# A minibinder against a gammaproteobacterial secreted protein

Target sequence: MKKGCLLLLTLGALVGTAHASSDEAWAKGDQAMKTACLKASQLKNPQIASGIMLFDDSVGYSSVVISGRYPQAHMKNQRGRELCLWQRATQKAHVTEADTLLTLKR

Starting binder sequence: GSGELSQALRNFARLIARIAKKISPEDAVVIGAELFRNYFPPGEVSDEDLEDFLKEGLEEAKDDPKLRAAFLELYAKMKRIKNQ

Here is the predicted structure of the unmutated complex.
Amino acid sequence: MKKGCLLLLTLGALVGTAHASSDEAWAKGDQAMKTACLKASQLKNPQIASGIMLFDDSVGYSSVVISGRYPQAHMKNQRGRELCLWQRATQKAHVTEADTLLTLKR
Amino acid sequence: GSGELSQALRNFARLIARIAKKISPEDAVVIGAELFRNYFPPGEVSDEDLEDFLKEGLEEAKDDPKLRAAFLELYAKMKRIKNQ
Repeated sequence: MKKGCLLLLTLGALVGTAHASSDEAWAKGDQAMKTACLKASQLKNPQIASGIMLFDDSVGYSSVVISGRYPQAHMKNQRGRELCLWQRATQKAHVTEADTLLTLKR
Repeated sequence: GSGELSQALRNFARLIARIAKKISPEDAVVIGAELFRNYFPPGEVSDEDLEDFLKEGLEEAKDDPKLRAAFLELYAKMKRIKNQ
């Protein structure tokens, strides 16, 4: 009576929730990456300017390009670009200047 | 032309050196190979451009044996990518 009905409903909900939870875990990871990358940026008004690049699982990194403007007055508000490397296991963002890499894109 | 790609690959070597210092030389090899595959047109990169990359990378790493080894390994990977 009570156990049979609760188990059937609970199992169905848990299966559906687990599947949706896995997809939501990836979306949360991507959002955590973007948030941490923008926070680590040294540019003014930084914005994510690329899709996410996944590197081989042996290194466990992802990357995005950040675009913004240099904050230093002598740079005359020129646009700059950074590469953000996200280490998935440690949840750490490492940002470095990448303006010359992006000059090659058509 | 080809002078533009040569300068871009010298600049790429400097980027790889920065990545290796922030993370590690070993991981920089894997990351660098994939960056090269995604950001450089393989049909337009010459052997001379790759040599310019290596020369710049070895200069960046002149007192760092692990980084020198990483540049040699990355150079070999980039040659294979170019020749695909």

The target is a secreted protein from Gammaproteobacteria. Its site combines strand residues (Tyr61, Leu83, Leu85, His94 to Glu97), a loop bearing Met53, Phe55 and Val59, and a short helix around Leu101. The 84-residue binder meets it mainly with helices 1 and 2.

All structures and effects here come from comparing computed models of the complex, and none is measured. Each step mutates the incumbent, meaning the best binder so far.

## The edges of the site and helix 1

Step 1. Is histidine in place of Asn38 predicted to improve or worsen binding?

Prediction: It improves it. Both side chains rest against the target's Met53, so the contacts do not explain the gain, though the ring may cover the methionine better. His38 is carried forward.

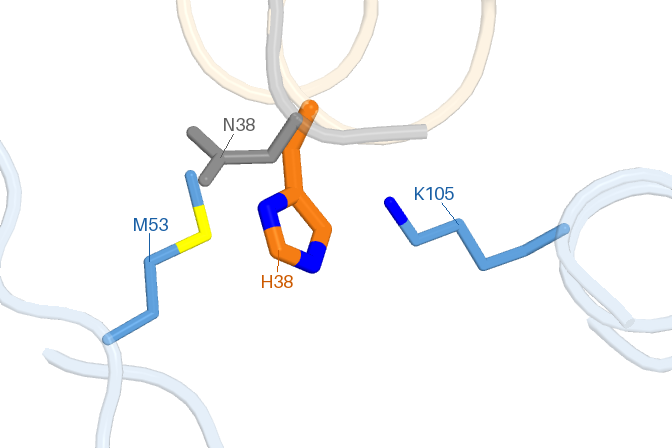
Histidine in place of Asn38, with the old side chain gray, the new one orange and the target's Met53 and Lys105 blue. Each close-up shows one of several predicted models, with close polar atoms joined by dashes; the text follows the consensus of the predictions, so the two can differ.

Step 2. Is phenylalanine in place of Ile23 expected to make the binder stickier?

Prediction: No, far less sticky. From the loop after helix 1, Ile23 nestles against the target's Tyr61, Leu85 and His94. With phenylalanine, the binder cannot be placed reliably, perhaps because the ring is too large for that niche. Ile23 stays.

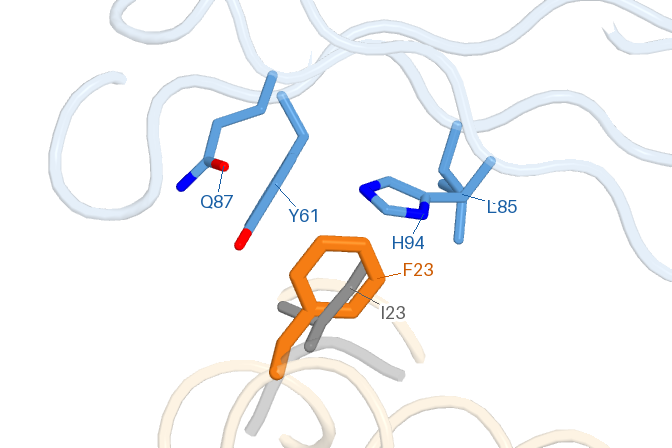
Phenylalanine in place of Ile23, near the target's Tyr61, Leu85, Gln87 and His94.

Step 3. With lysine in place of Leu15 and proline in place of Ile19, is the modelled binder stronger or weaker than the incumbent?

Prediction: Much weaker. The incumbent's Leu15 and Ile19 touch the target's Leu101 and Leu85 respectively, while the variant has no dependable bound arrangement. Burying a charge is costly and proline disrupts helices, so either mutation could be responsible. Both are dropped.

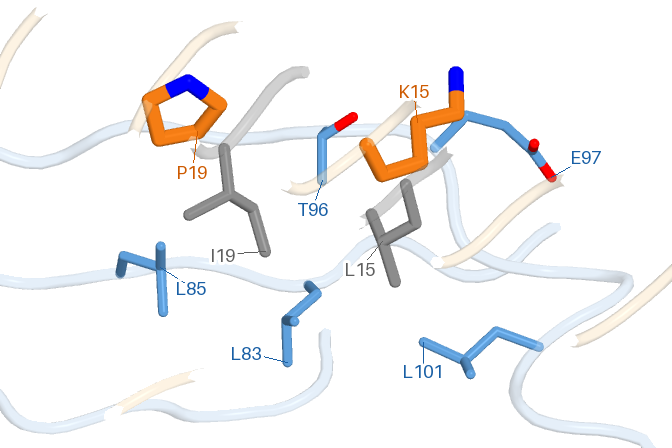
Lysine in place of Leu15 and proline in place of Ile19, with the target's Leu83, Leu85, Thr96, Glu97 and Leu101.

Step 4. Does tryptophan in place of Asp27 give the target a stronger predicted partner?

Prediction: No, a far weaker one. Asp27, on helix 2, lies against the target's Val59. With tryptophan, the binder's position becomes uncertain, which suggests that this spot suits something smaller or more polar. Asp27 remains.

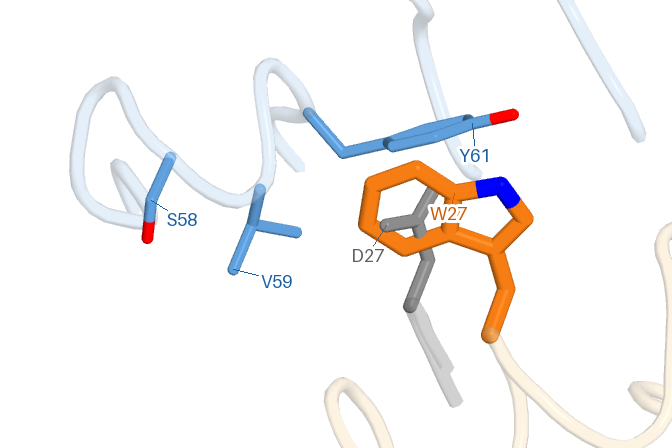
Tryptophan in place of Asp27, beside the target's Ser58, Val59 and Tyr61.

Step 5. With methionine in place of Phe12, does computed binding match, exceed or fall short of the incumbent's?

Prediction: It falls far short. Phe12, on helix 1, leans on the target's Leu101, and the variant yields no trustworthy complex. Methionine is also hydrophobic, so the ring's shape and rigidity may be what matters. Phe12 is kept.

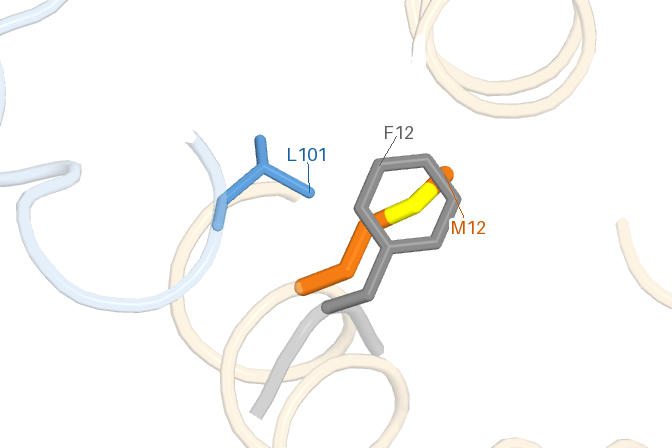
Methionine in place of Phe12, with the target's Leu101.

## Helix 2 and the target's Phe55 loop

Step 6. Which word fits predicted binding with phenylalanine in place of Glu34: stronger or weaker?

Prediction: Weaker. Glu34 lies along the target's Phe55. The new ring keeps that contact and reaches the target's Met53, but the binder's Ile31 parts from the target's Leu85. The added contact may come at the cost of how helix 2 sits. The mutation is rejected.

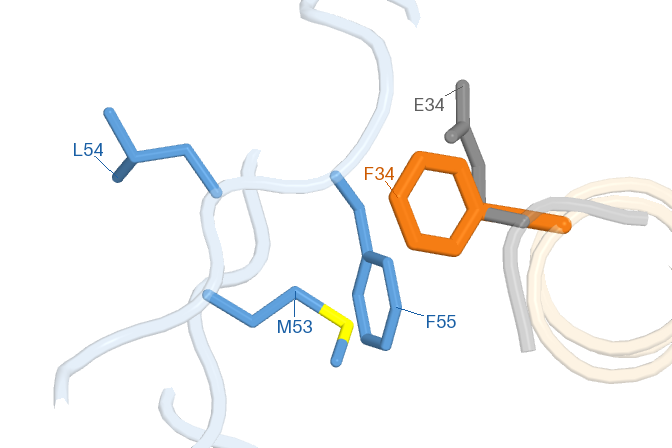
Phenylalanine in place of Glu34, near the target's Met53, Leu54 and Phe55.

Step 7. Does leucine in place of Glu34 improve or worsen modelled binding?

Prediction: It worsens it greatly. Leucine still meets the target's Phe55, and the binder's Asp27 now touches the target's Tyr61, but the binder's Ile31 again loses the target's Leu85. Both hydrophobic replacements share that loss, hinting that glutamate helps seat the helix. The contacts leave leucine's larger penalty unexplained. Glu34 stays.

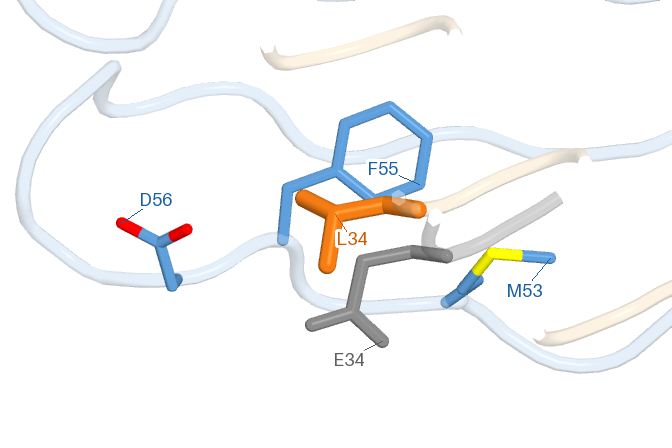
Leucine in place of Glu34, near the target's Met53, Phe55 and Asp56.

## Around the target's Leu83 and Leu101

Step 8. Is phenylalanine in place of Leu15 predicted to make the binder stickier?

Prediction: Yes, stickier. Leu15 touches the target's Leu101, whereas the ring also spreads across the target's Leu83, Thr96, Glu97 and Ala98, probably filling space that leucine leaves open. Elsewhere, the binder's Arg18 trades its hydrogen bond to the target's Thr96 for simple packing, its Asp27 gains the target's Tyr61, and its Ile23 loses the target's Leu85. Phe15 joins the incumbent.

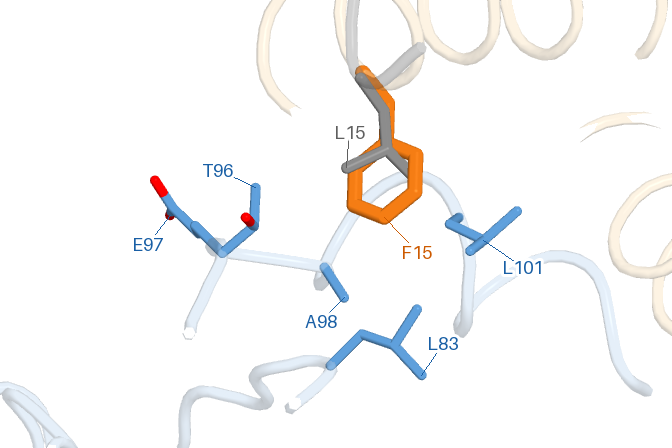
Phenylalanine in place of Leu15, with the target's Leu83, Thr96, Glu97, Ala98 and Leu101.

Step 9. With valine in place of Leu35 and leucine in place of Phe40, is the binder expected to be stronger or weaker than the incumbent?

Prediction: Weaker. On helix 2, valine keeps the target's Phe55 and Leu83 but no longer reaches its Met53. In the following loop, leucine keeps the target's Leu101 but loses its Leu104. Other contacts shift both ways, including the loss of a hydrogen bond from the binder's Glu34 to the backbone of the target's Asp56. Smaller side chains probably loosen the fit, but their effects cannot be separated. Neither is kept.

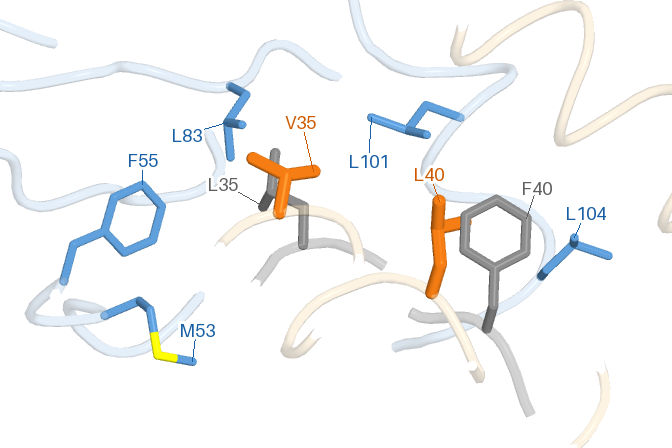
Valine in place of Leu35 and leucine in place of Phe40, with the target's Met53, Phe55, Leu83, Leu101 and Leu104.

## The rim and the outer helices

Step 10. Do proline in place of Ser24 and arginine in place of Lys77 give the target a stronger predicted partner?

Prediction: Yes, a stronger partner. Ser24 has no steady contact with the target, and proline only grazes the target's Tyr61. Position 77, on helix 4, makes no lasting contact before or after. However, the binder's Ile19 gains the target's Thr96, its Lys22 gains the target's His94, and its Asp27 forms a hydrogen bond to the target's Tyr61. Proline may stiffen the loop between helices 1 and 2, though neither mutation is tested alone. Both are carried forward.

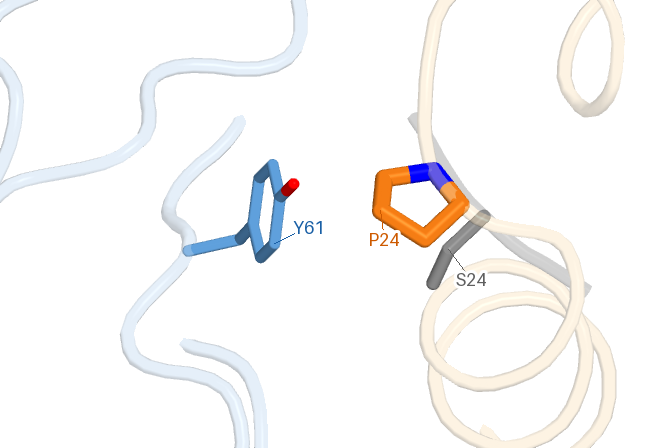
Proline in place of Ser24, beside the target's Tyr61.

Step 11. With glutamate in place of the binder's Lys55, does modelled binding match, exceed or fall short of the incumbent's?

Prediction: It roughly matches it. Neither side chain at this helix 3 position engages the target steadily, which probably explains why the charge reversal is tolerated. The binder's His38 picks up the target's Lys105 without evident benefit. The incumbent stands.

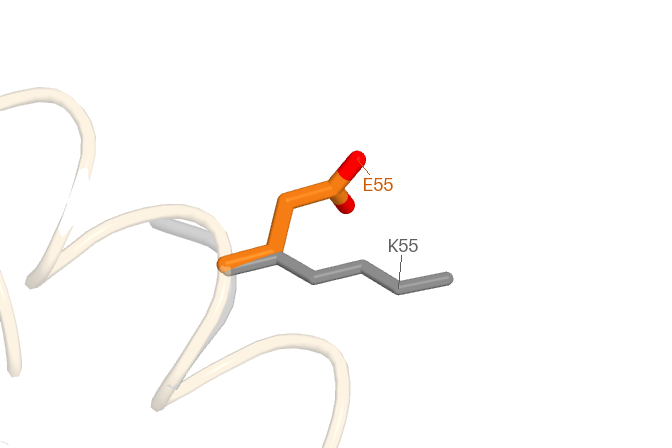
Glutamate in place of the binder's Lys55, with no target residue near enough to draw.

Step 12. Which word fits computed binding with methionine in place of His38: stronger or weaker?

Prediction: Weaker. Both residues touch the target's Met53, but the binder's Leu35 loses its own contact with it. Since asparagine, histidine and methionine all reach that residue, histidine's advantage may lie in covering it without displacing a neighbour. His38 remains.

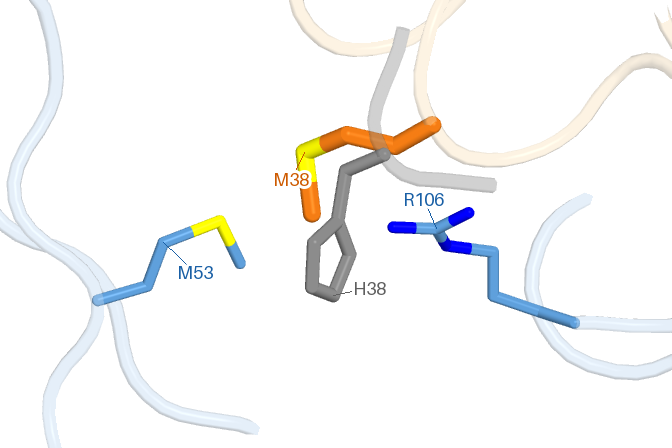
Methionine in place of His38, with the target's Met53 and Arg106.

## Across the target's strands

Step 13. Is leucine in place of Ile31 expected to improve or worsen binding?

Prediction: It worsens it sharply. From helix 2, both isomers meet the target's Phe55, Tyr61 and Leu85. The losses appear on helix 1, where Phe12 leaves the target's Leu101, and Arg18 and Ile19 stop packing against the target's Thr96. The binder's Phe40 does gain the target's Leu101. Moving the side chain's branch point may tilt the whole binder. Ile31 stays.

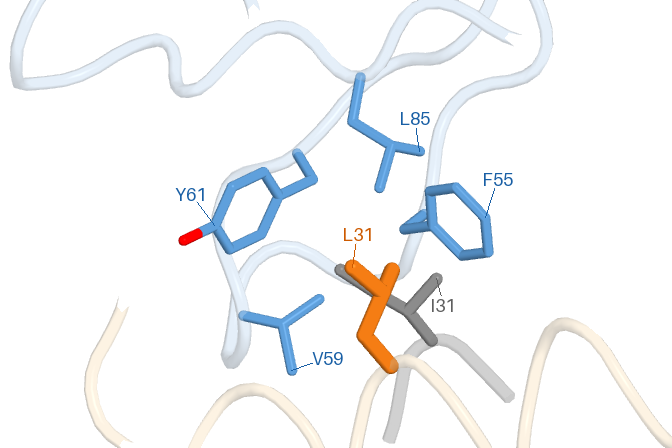
Leucine in place of Ile31, among the target's Phe55, Val59, Tyr61 and Leu85.

Step 14. Are methionine in place of Leu5 and glutamine in place of Lys22 predicted to make the binder stickier?

Prediction: No, about equally sticky. Position 5, early in helix 1, has no steady target contact either way. Like lysine, Gln22 touches the target's His94 and hydrogen-bonds to its Val95 backbone, and it adds a hydrogen bond to the target's Thr96. That bond may do little more than replace one to water. Neither mutation is adopted.

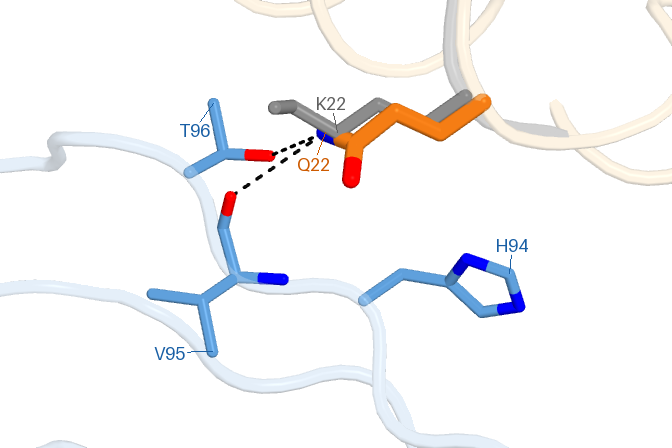
Glutamine in place of Lys22, with the target's His94, Val95 and Thr96.

Step 15. With glutamine in place of Lys22 and valine in place of Ile31, is the modelled binder stronger or weaker than the incumbent?

Prediction: Weaker. Gln22 again adds its hydrogen bond to the target's Thr96, and valine retains the target's Phe55, Tyr61 and Leu85. Because glutamine belongs to a neutral pair in step 14, suspicion falls on the smaller valine fitting less snugly, although it is not tested alone. Both are dropped.

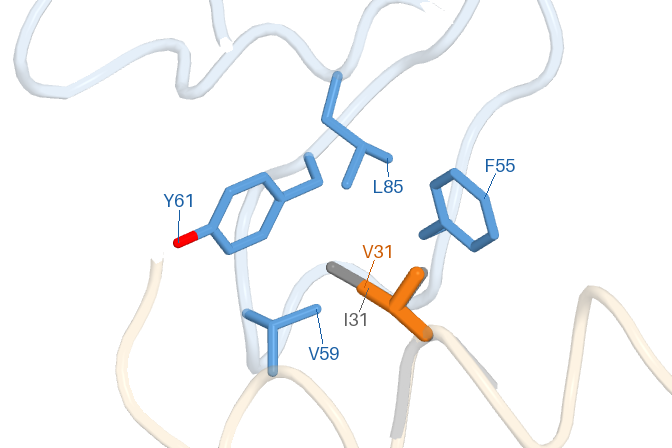
Valine in place of Ile31, among the target's Phe55, Val59, Tyr61 and Leu85.

Step 16. Does tyrosine in place of Leu35 give the target a stronger predicted partner?

Prediction: No, a much weaker one. Leu35 sits against the target's Met53, Phe55 and Leu83, while tyrosine only brushes the first two. The binder's Tyr39 also loses the target's Leu101 and Leu102. The phenol is probably too bulky or too polar for this patch. Leu35 is kept.

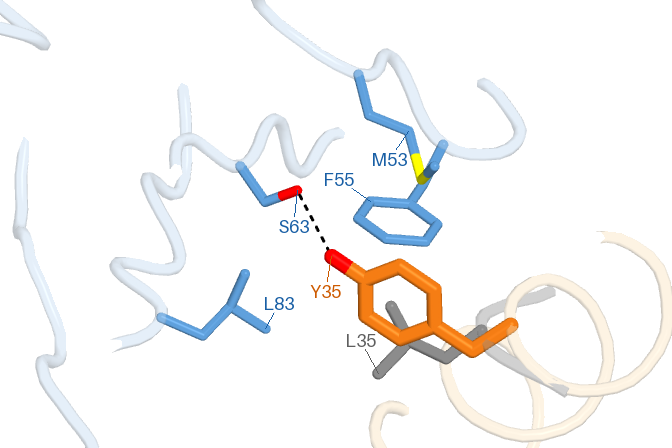
Tyrosine in place of Leu35, near the target's Met53, Phe55, Ser63 and Leu83.

## The whole interface

The best design has phenylalanine in place of Leu15, proline in place of Ser24, histidine in place of Asn38 and arginine in place of Lys77. It is predicted to bind far better than the start, and its interface is modelled with confidence.

Final binder sequence: GSGELSQALRNFARFIARIAKKIPPEDAVVIGAELFRHYFPPGEVSDEDLEDFLKEGLEEAKDDPKLRAAFLELYARMKRIKNQ

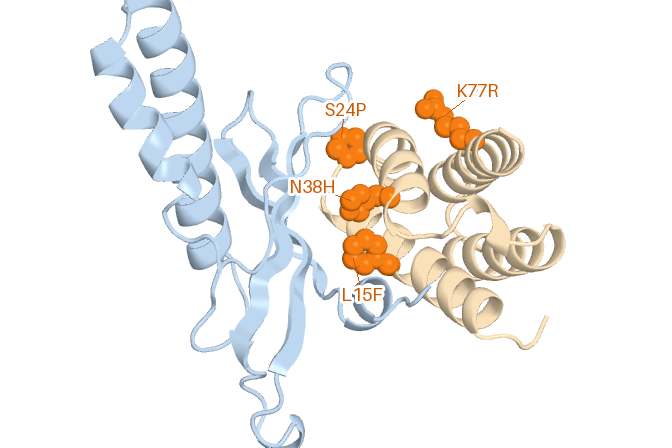
The final complex, with the target pale blue, the binder pale orange and the side chains that differ from the start as orange spheres.

The predictions favor a closely fitted hydrophobic face. On helix 1, that means aromatic rings at 12 and 15 against the target's Leu101, with Ile19 on the target's Leu85 and Thr96. The binder's Ile23, Ile31 and Leu35 supply branched aliphatic shapes for the surface around the target's Phe55, Tyr61 and Leu83.

At the rim they favor polar binder residues: Asp27 by the target's Tyr61, Glu34 bonding to the target's Asp56 backbone despite the like charge, and His38 on the target's Met53. The binder's Arg18 and Lys22 bond to the target's strand backbone, while Pro24 and Arg77 are supported only as a pair.

The predictions disfavor large rings at binder positions 23, 27 and 35, hydrophobic replacements at 34, methionine at 12 or 38, leucine at 31, and lysine at 15 combined with proline at 19. An extra contact alone is a poor guide, because a new side chain must also leave the rest of the interface well seated.